Interviewer: The target is a DUF4160 domain-containing protein from Oscillatoriophycideae: MPTVLREQGYRIVIYPNDHQPAHVHVLKAGGEIKVDISKLDEIQVIEVVKMKNKEALTALNLVIKNQKLLLSKWEEIHG

The starting design is an 84-residue minibinder: LKLNLKNAKNYKIIMLLIYSRILNYYKKIKGKEVPEDLIDAMIDFFDEDDDDEPPPPPPPLTEKAIEEEEEKAIKFLKFYLKKN

Where do they meet?

Designer: The binder's first helix lies against the target's Q44 to V48 strand and its N53 to K65 helix, which offers the hydrophobic A56, L57, L60 and I64. The binder's second helix reaches target N53, K54 and L57. All structures and outcomes here are computed, not measured.

Interviewer: Each step mutates the template, meaning the best design so far. Is N24->M + K27->R predicted to lose affinity?

Designer: No, it gains predicted affinity and becomes the template. On the first helix, M24 keeps asparagine's contacts with target D41 and I64 and adds target I43, plausibly because a longer, nonpolar chain suits those isoleucines. R27 trades a hydrogen bond to the target's I64 backbone for packing against K65. Either mutation could be responsible.

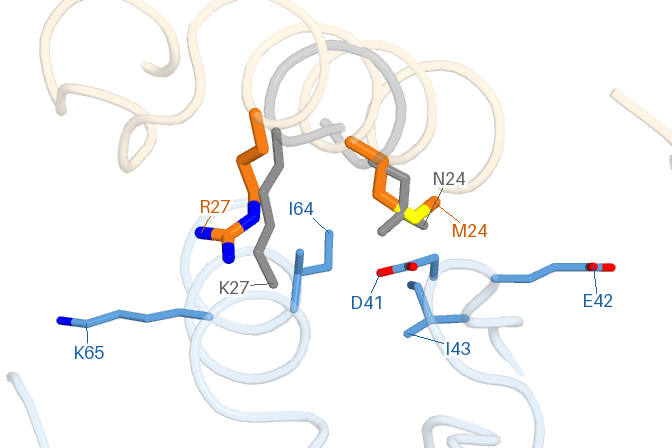
N24->M + K27->R, with old side chains in gray, new ones in orange, and target D41, I43, I64 and K65 in blue. In every panel, a dashed line is a polar contact in that particular model; the text counts only contacts that most of the models share.

Interviewer: Which way does predicted binding move with I13->Q + S20->D?

Designer: Sharply downward. Binder I13 and S20 rest against target V45 and I43 in the template, but the variant has no reliable placement, so its contacts are unknown. Burying an amide and a charge against hydrophobic side chains may be costly.

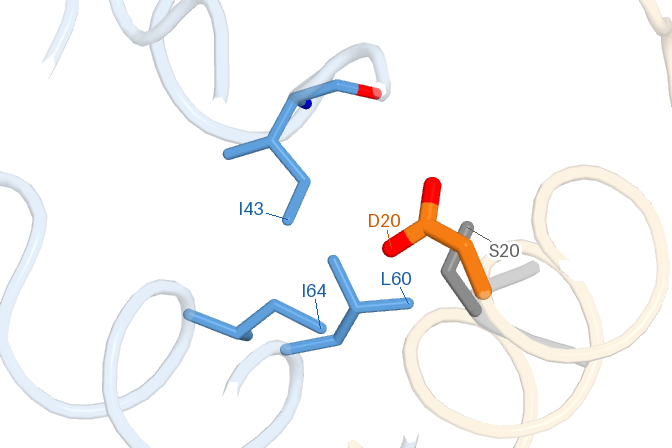
S20->D beside target I43, L60 and I64.

Interviewer: Does L16->G + L23->F help or hurt?

Designer: It hurts predicted binding. Binder L16 sits against target V48, A56 and L60, whereas glycine only grazes V45 and L60. F23 keeps leucine's partners and adds target L60. I suspect the glycine, which removes packing and tends to destabilize helices, but the mutations aren't separated.

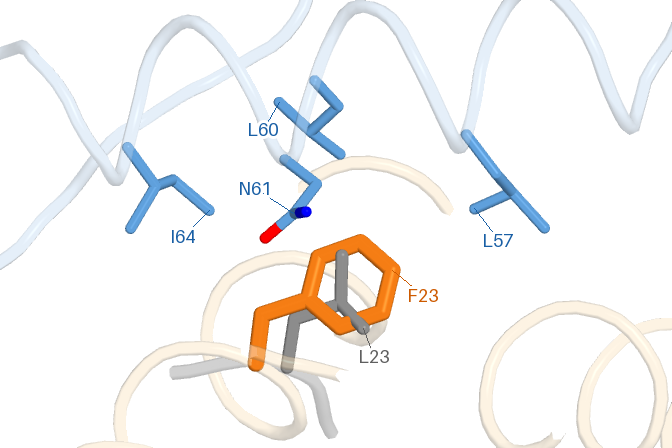
L23->F among target L57, L60, N61 and I64.

Interviewer: Is R21->Q + D40->N predicted to improve on the template?

Designer: No, it's roughly equal, so the template stays. Q21 loses arginine's hydrogen bond to the target's I43 backbone. On the second helix, N40 replaces a salt bridge to target K54 with a hydrogen bond, so a neutral polar partner seems sufficient there.

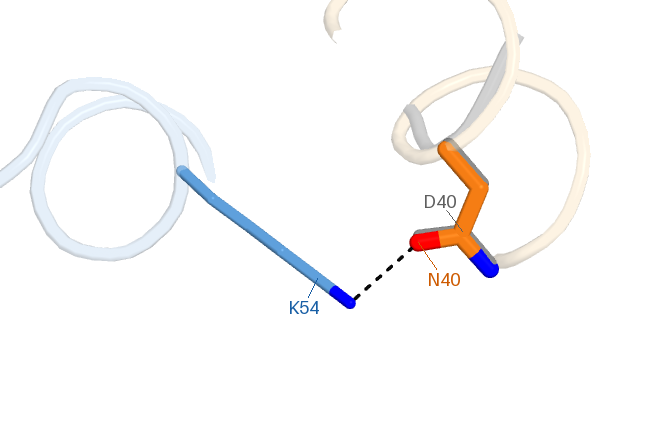
D40->N next to target K54.

Interviewer: Does K12->D + Y19->F lose affinity?

Designer: Yes, predicted affinity falls. Binder K12 lies along target V48 and hydrogen-bonds to the M51 backbone. Aspartate, short and unable to donate that bond, makes no lasting contact. F19 touches target L57 just as tyrosine does, making position 12 the likelier cause.

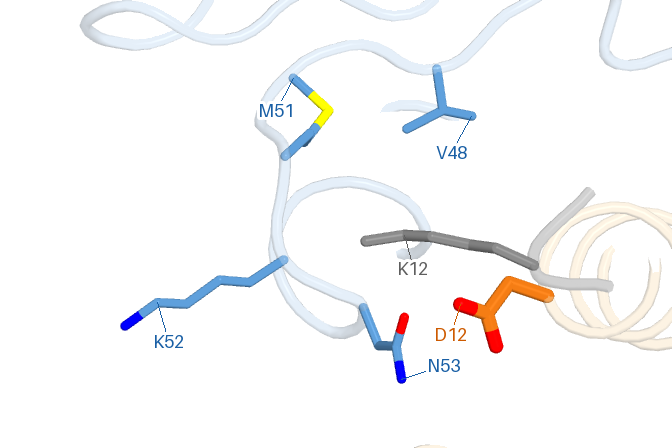
K12->D near target V48, M51 and N53.

Interviewer: What direction does binding take with I13->K + R27->S?

Designer: Downward, in the prediction. K13 gains a hydrogen bond to the target's I46 backbone but gives up isoleucine's packing on V45, while S27 loses touch with target K65. The new bond apparently doesn't repay those losses.

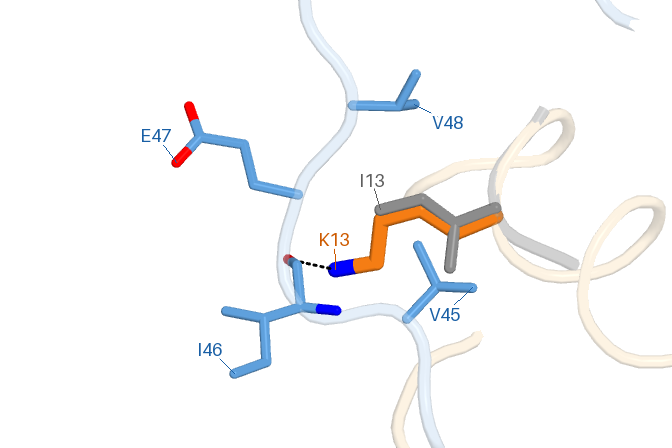
I13->K along target V45, I46 and V48.

Interviewer: Is R21->Y + D51->T expected to help or hurt?

Designer: Neither, so it isn't kept. Y21 loses the bond to the target's I43 backbone, and T51, in a binder loop, loses a salt bridge to target K52. New contacts from binder K2 and N4 to target D41 and E42 may compensate. Still, R21 again looks dispensable.

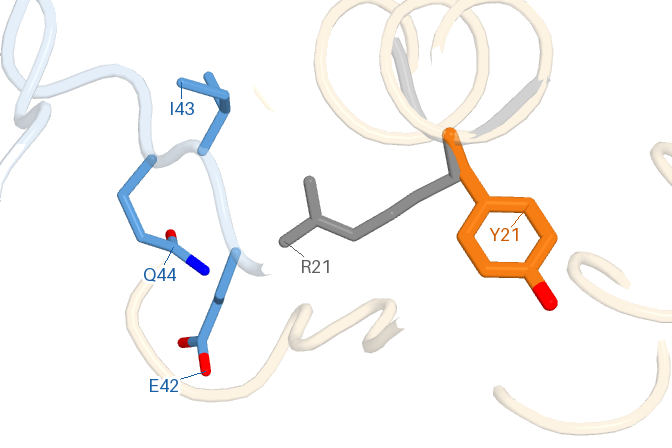
R21->Y by target E42, I43 and Q44.

Interviewer: Would I43->A + F46->I on the binder be an improvement?

Designer: Yes, a predicted improvement, and the new template. On the second helix, A43 keeps target K54 but lets go of N53 and L57. In the following loop, I46 brushes target N53 and L57, where phenylalanine has no stable contact. Target L57 also gains binder L16 while losing Y19, L23 and I39. Smaller side chains may let the helices settle differently, though the contacts alone don't explain the gain.

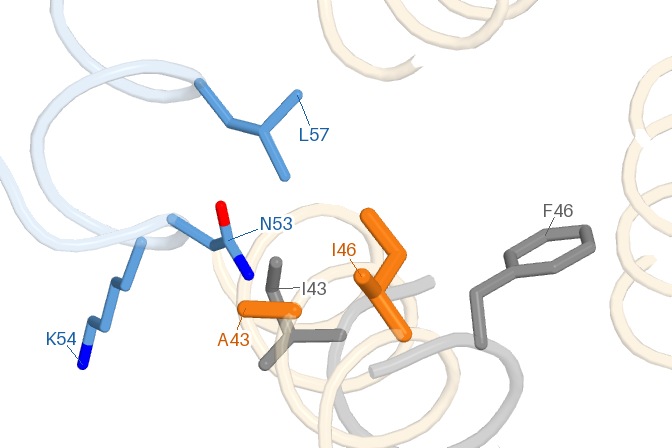
I43->A + F46->I facing target N53, K54 and L57.

Interviewer: Does K12->R + Y25->L + I66->A cost affinity?

Designer: No, predicted affinity rises, and all three enter the template. R12 keeps lysine's contacts with target V48 and M51 and adds a hydrogen bond to N53, as arginine's several donors allow. Binder E36 also gains a salt bridge to target K54. Positions 25 and 66 make no sustained target contact before or after, but could matter through the fold, so R12 can't take sole credit.

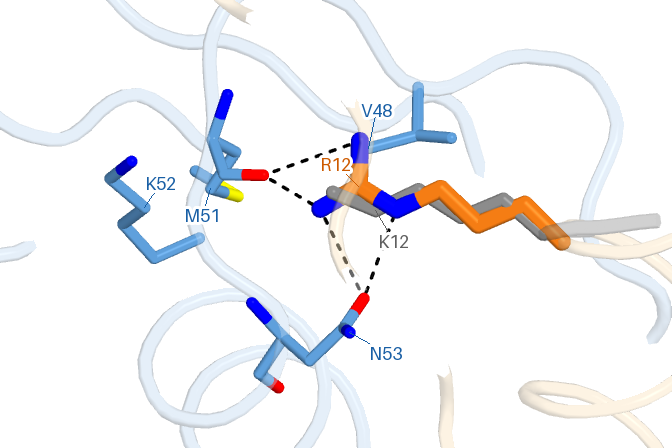
K12->R with target V48, M51 and N53.

Interviewer: Which way does L17->T + E70->T shift predicted binding?

Designer: Neither way, and the template stands. T17 stays against target Q44 and hydrogen-bonds to the V45 backbone, perhaps offsetting the contacts that binder L16 and L23 lose on the target helix. Position 70, on the binder's third helix, holds no target contact in either form.

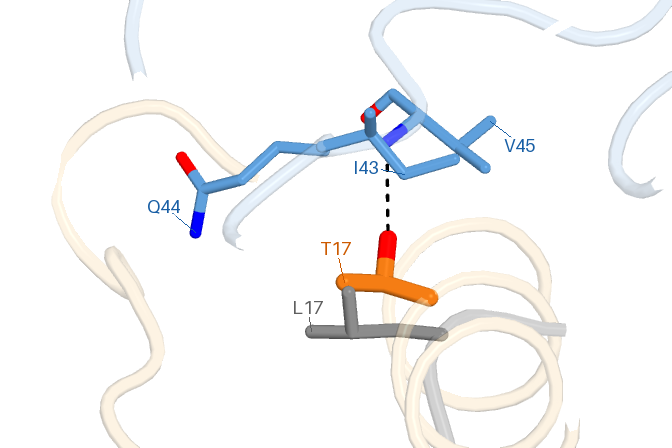
L17->T beside target I43, Q44 and V45.

Interviewer: Does I13->V + A43->L help or hurt?

Designer: It's predicted to hurt. V13 still touches target V45, with a smaller side chain. Binder L43 adds target L57 to alanine's N53 and K54, yet binder L23, V34 and D40 lose packing elsewhere. Bulk at 43 may disturb the fit, consistent with the earlier gain when alanine comes in, though valine could contribute.

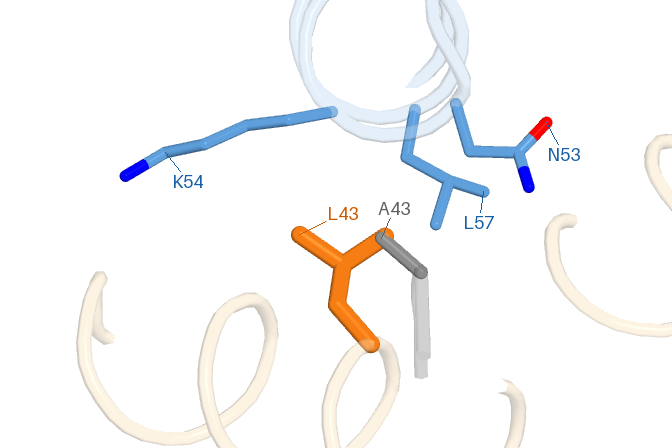
A43->L against target N53, K54 and L57.

Interviewer: Does N4->Q + V34->H + D40->Y improve on the template?

Designer: No, it's a large predicted step backward. Near the binder's N-terminus, Q4 gains a hydrogen bond to target E42 and firmer contact with Q44. But H34 loses valine's contact with target N61, and Y40 touches K54 without the salt bridge. Since asparagine at 40 is tolerated earlier, tyrosine's bulk or the histidine seems more suspect than the lost charge.

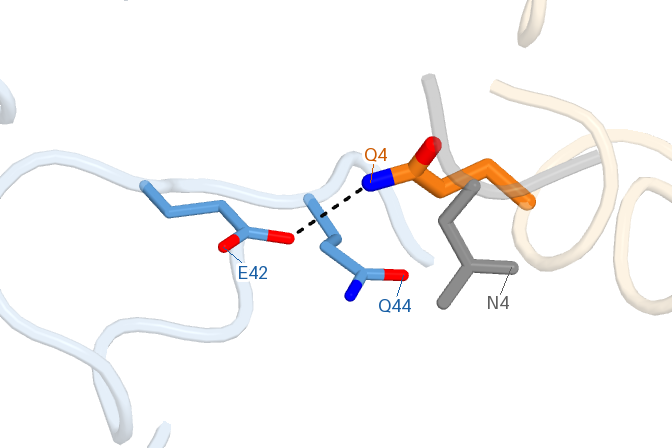
N4->Q near target E42 and Q44.

Interviewer: Is affinity lost with R12->I + M24->N?

Designer: Yes, a great deal of predicted affinity. I12 only skims target N53, losing the V48 packing and both hydrogen bonds, which its side chain cannot form. N24 keeps target I64 but drops D41, and binder L16 and L23 lose target L60. Both ends of the first helix's contact face seem weakened.

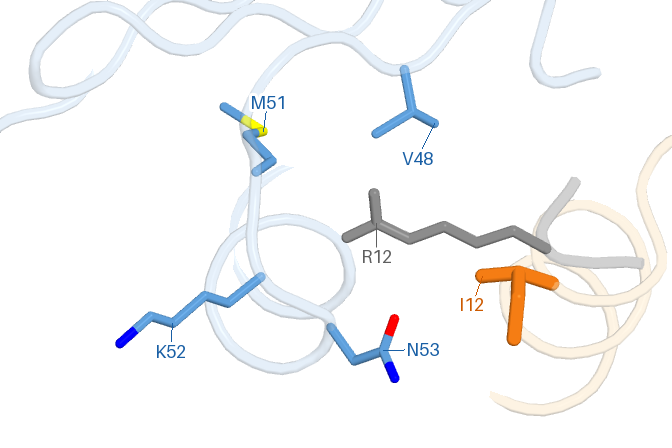
R12->I near target V48, M51 and N53.

Interviewer: Where does predicted binding go with L16->V + L17->A + E33->D?

Designer: Steeply downward. V16 keeps target A56 and L60 but no longer reaches V48 or L57. A17 leaves target Q44 and just grazes V45. In the loop, D33 touches target K65 without glutamate's salt bridge. All three side chains are shorter, so lost reach is a plausible shared cause.

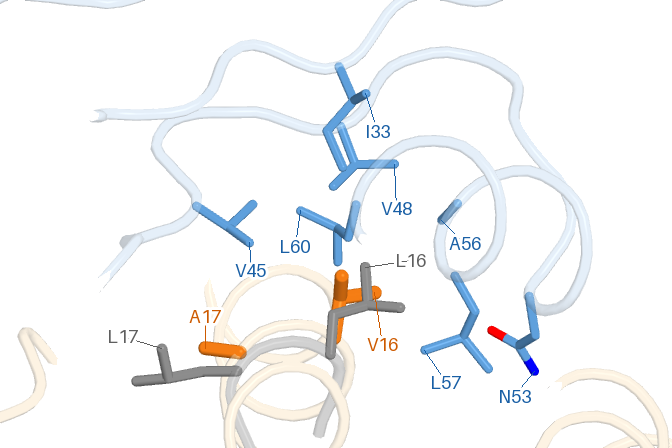
L16->V + L17->A with target V45, V48, A56, L57 and L60.

Interviewer: Does L23->I + V34->L help or hurt?

Designer: Neither, by prediction, so it isn't carried forward. I23 keeps target N61 and I64 while losing L60, and L34 meets target N61 as valine does. Both positions seem to accept a similar aliphatic side chain.

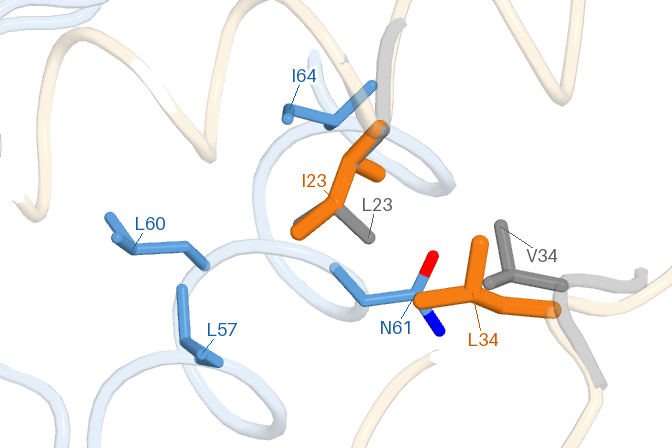
L23->I + V34->L around target L60, N61 and I64.

Interviewer: Is L23->I + V34->E + E48->R predicted to beat the template?

Designer: No, it's a step backward. I23 exchanges target L60 for L57, and E34 shifts from target N61 to K65. In the loop after the second helix, R48 loses glutamate's packing and hydrogen bonds with target N53, perhaps repelled by nearby K52 and K54. With I23 tolerated in the previous step, the other two mutations are likelier causes.

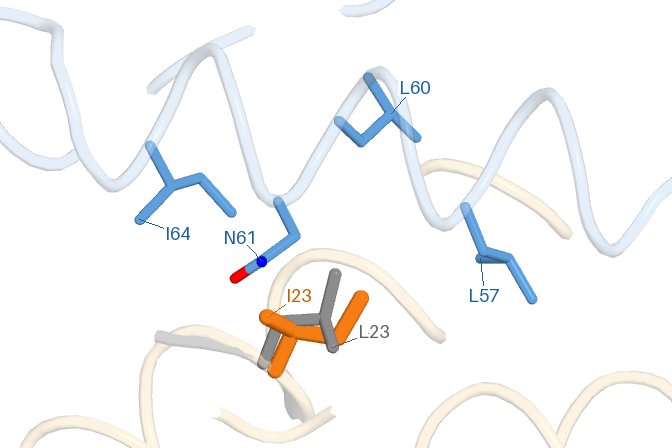
L23->I facing target L57, L60, N61 and I64.

Interviewer: Which design comes out best?

Designer: The template carrying K12->R + N24->M + Y25->L + K27->R + I43->A + F46->I + I66->A. It is predicted to bind far better than the start, with a confidently modelled interface: LKLNLKNAKNYRIIMLLIYSRILMLYRKIKGKEVPEDLIDAMADFIDEDDDDEPPPPPPPLTEKAAEEEEEKAIKFLKFYLKKN

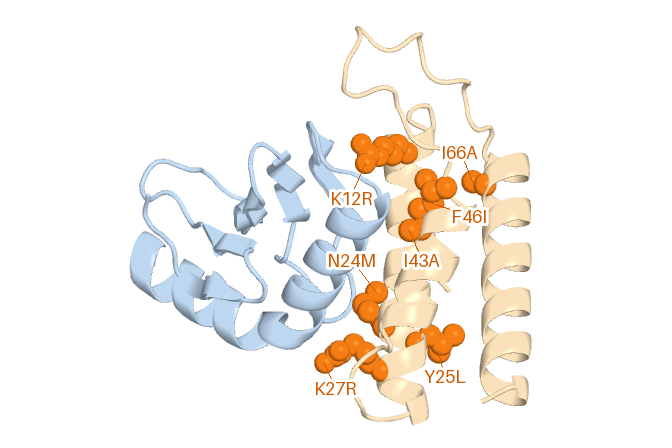
The final complex, with the target pale blue, the binder pale orange and side chains that differ from the start as orange spheres.

Interviewer: So what does this target want from a binder?

Designer: With the caution that every step combines mutations, the predictions favor a first helix with a hydrophobic face: I13 on target V45, L16 across V48, A56, L57 and L60, leucine or isoleucine at 23, and M24 on I64. Long basic side chains flank that face, R12 bonding to target M51 and N53, and R27 lying against K65.

Beyond that helix, they favor a small residue at binder 43 paired with I46, an aliphatic one at 34, and acidic or polar partners for the target's lysines and N53: E33 for K65, E36 and D40 or N40 for K54, and E48 for N53. Binder position 21 is permissive, and 17 accepts threonine.

They argue against shrinking binder L16, placing polar or charged residues at 13, an acid at 20, short side chains at 12, bulk at 40 or 43, and reversing the charge at 48.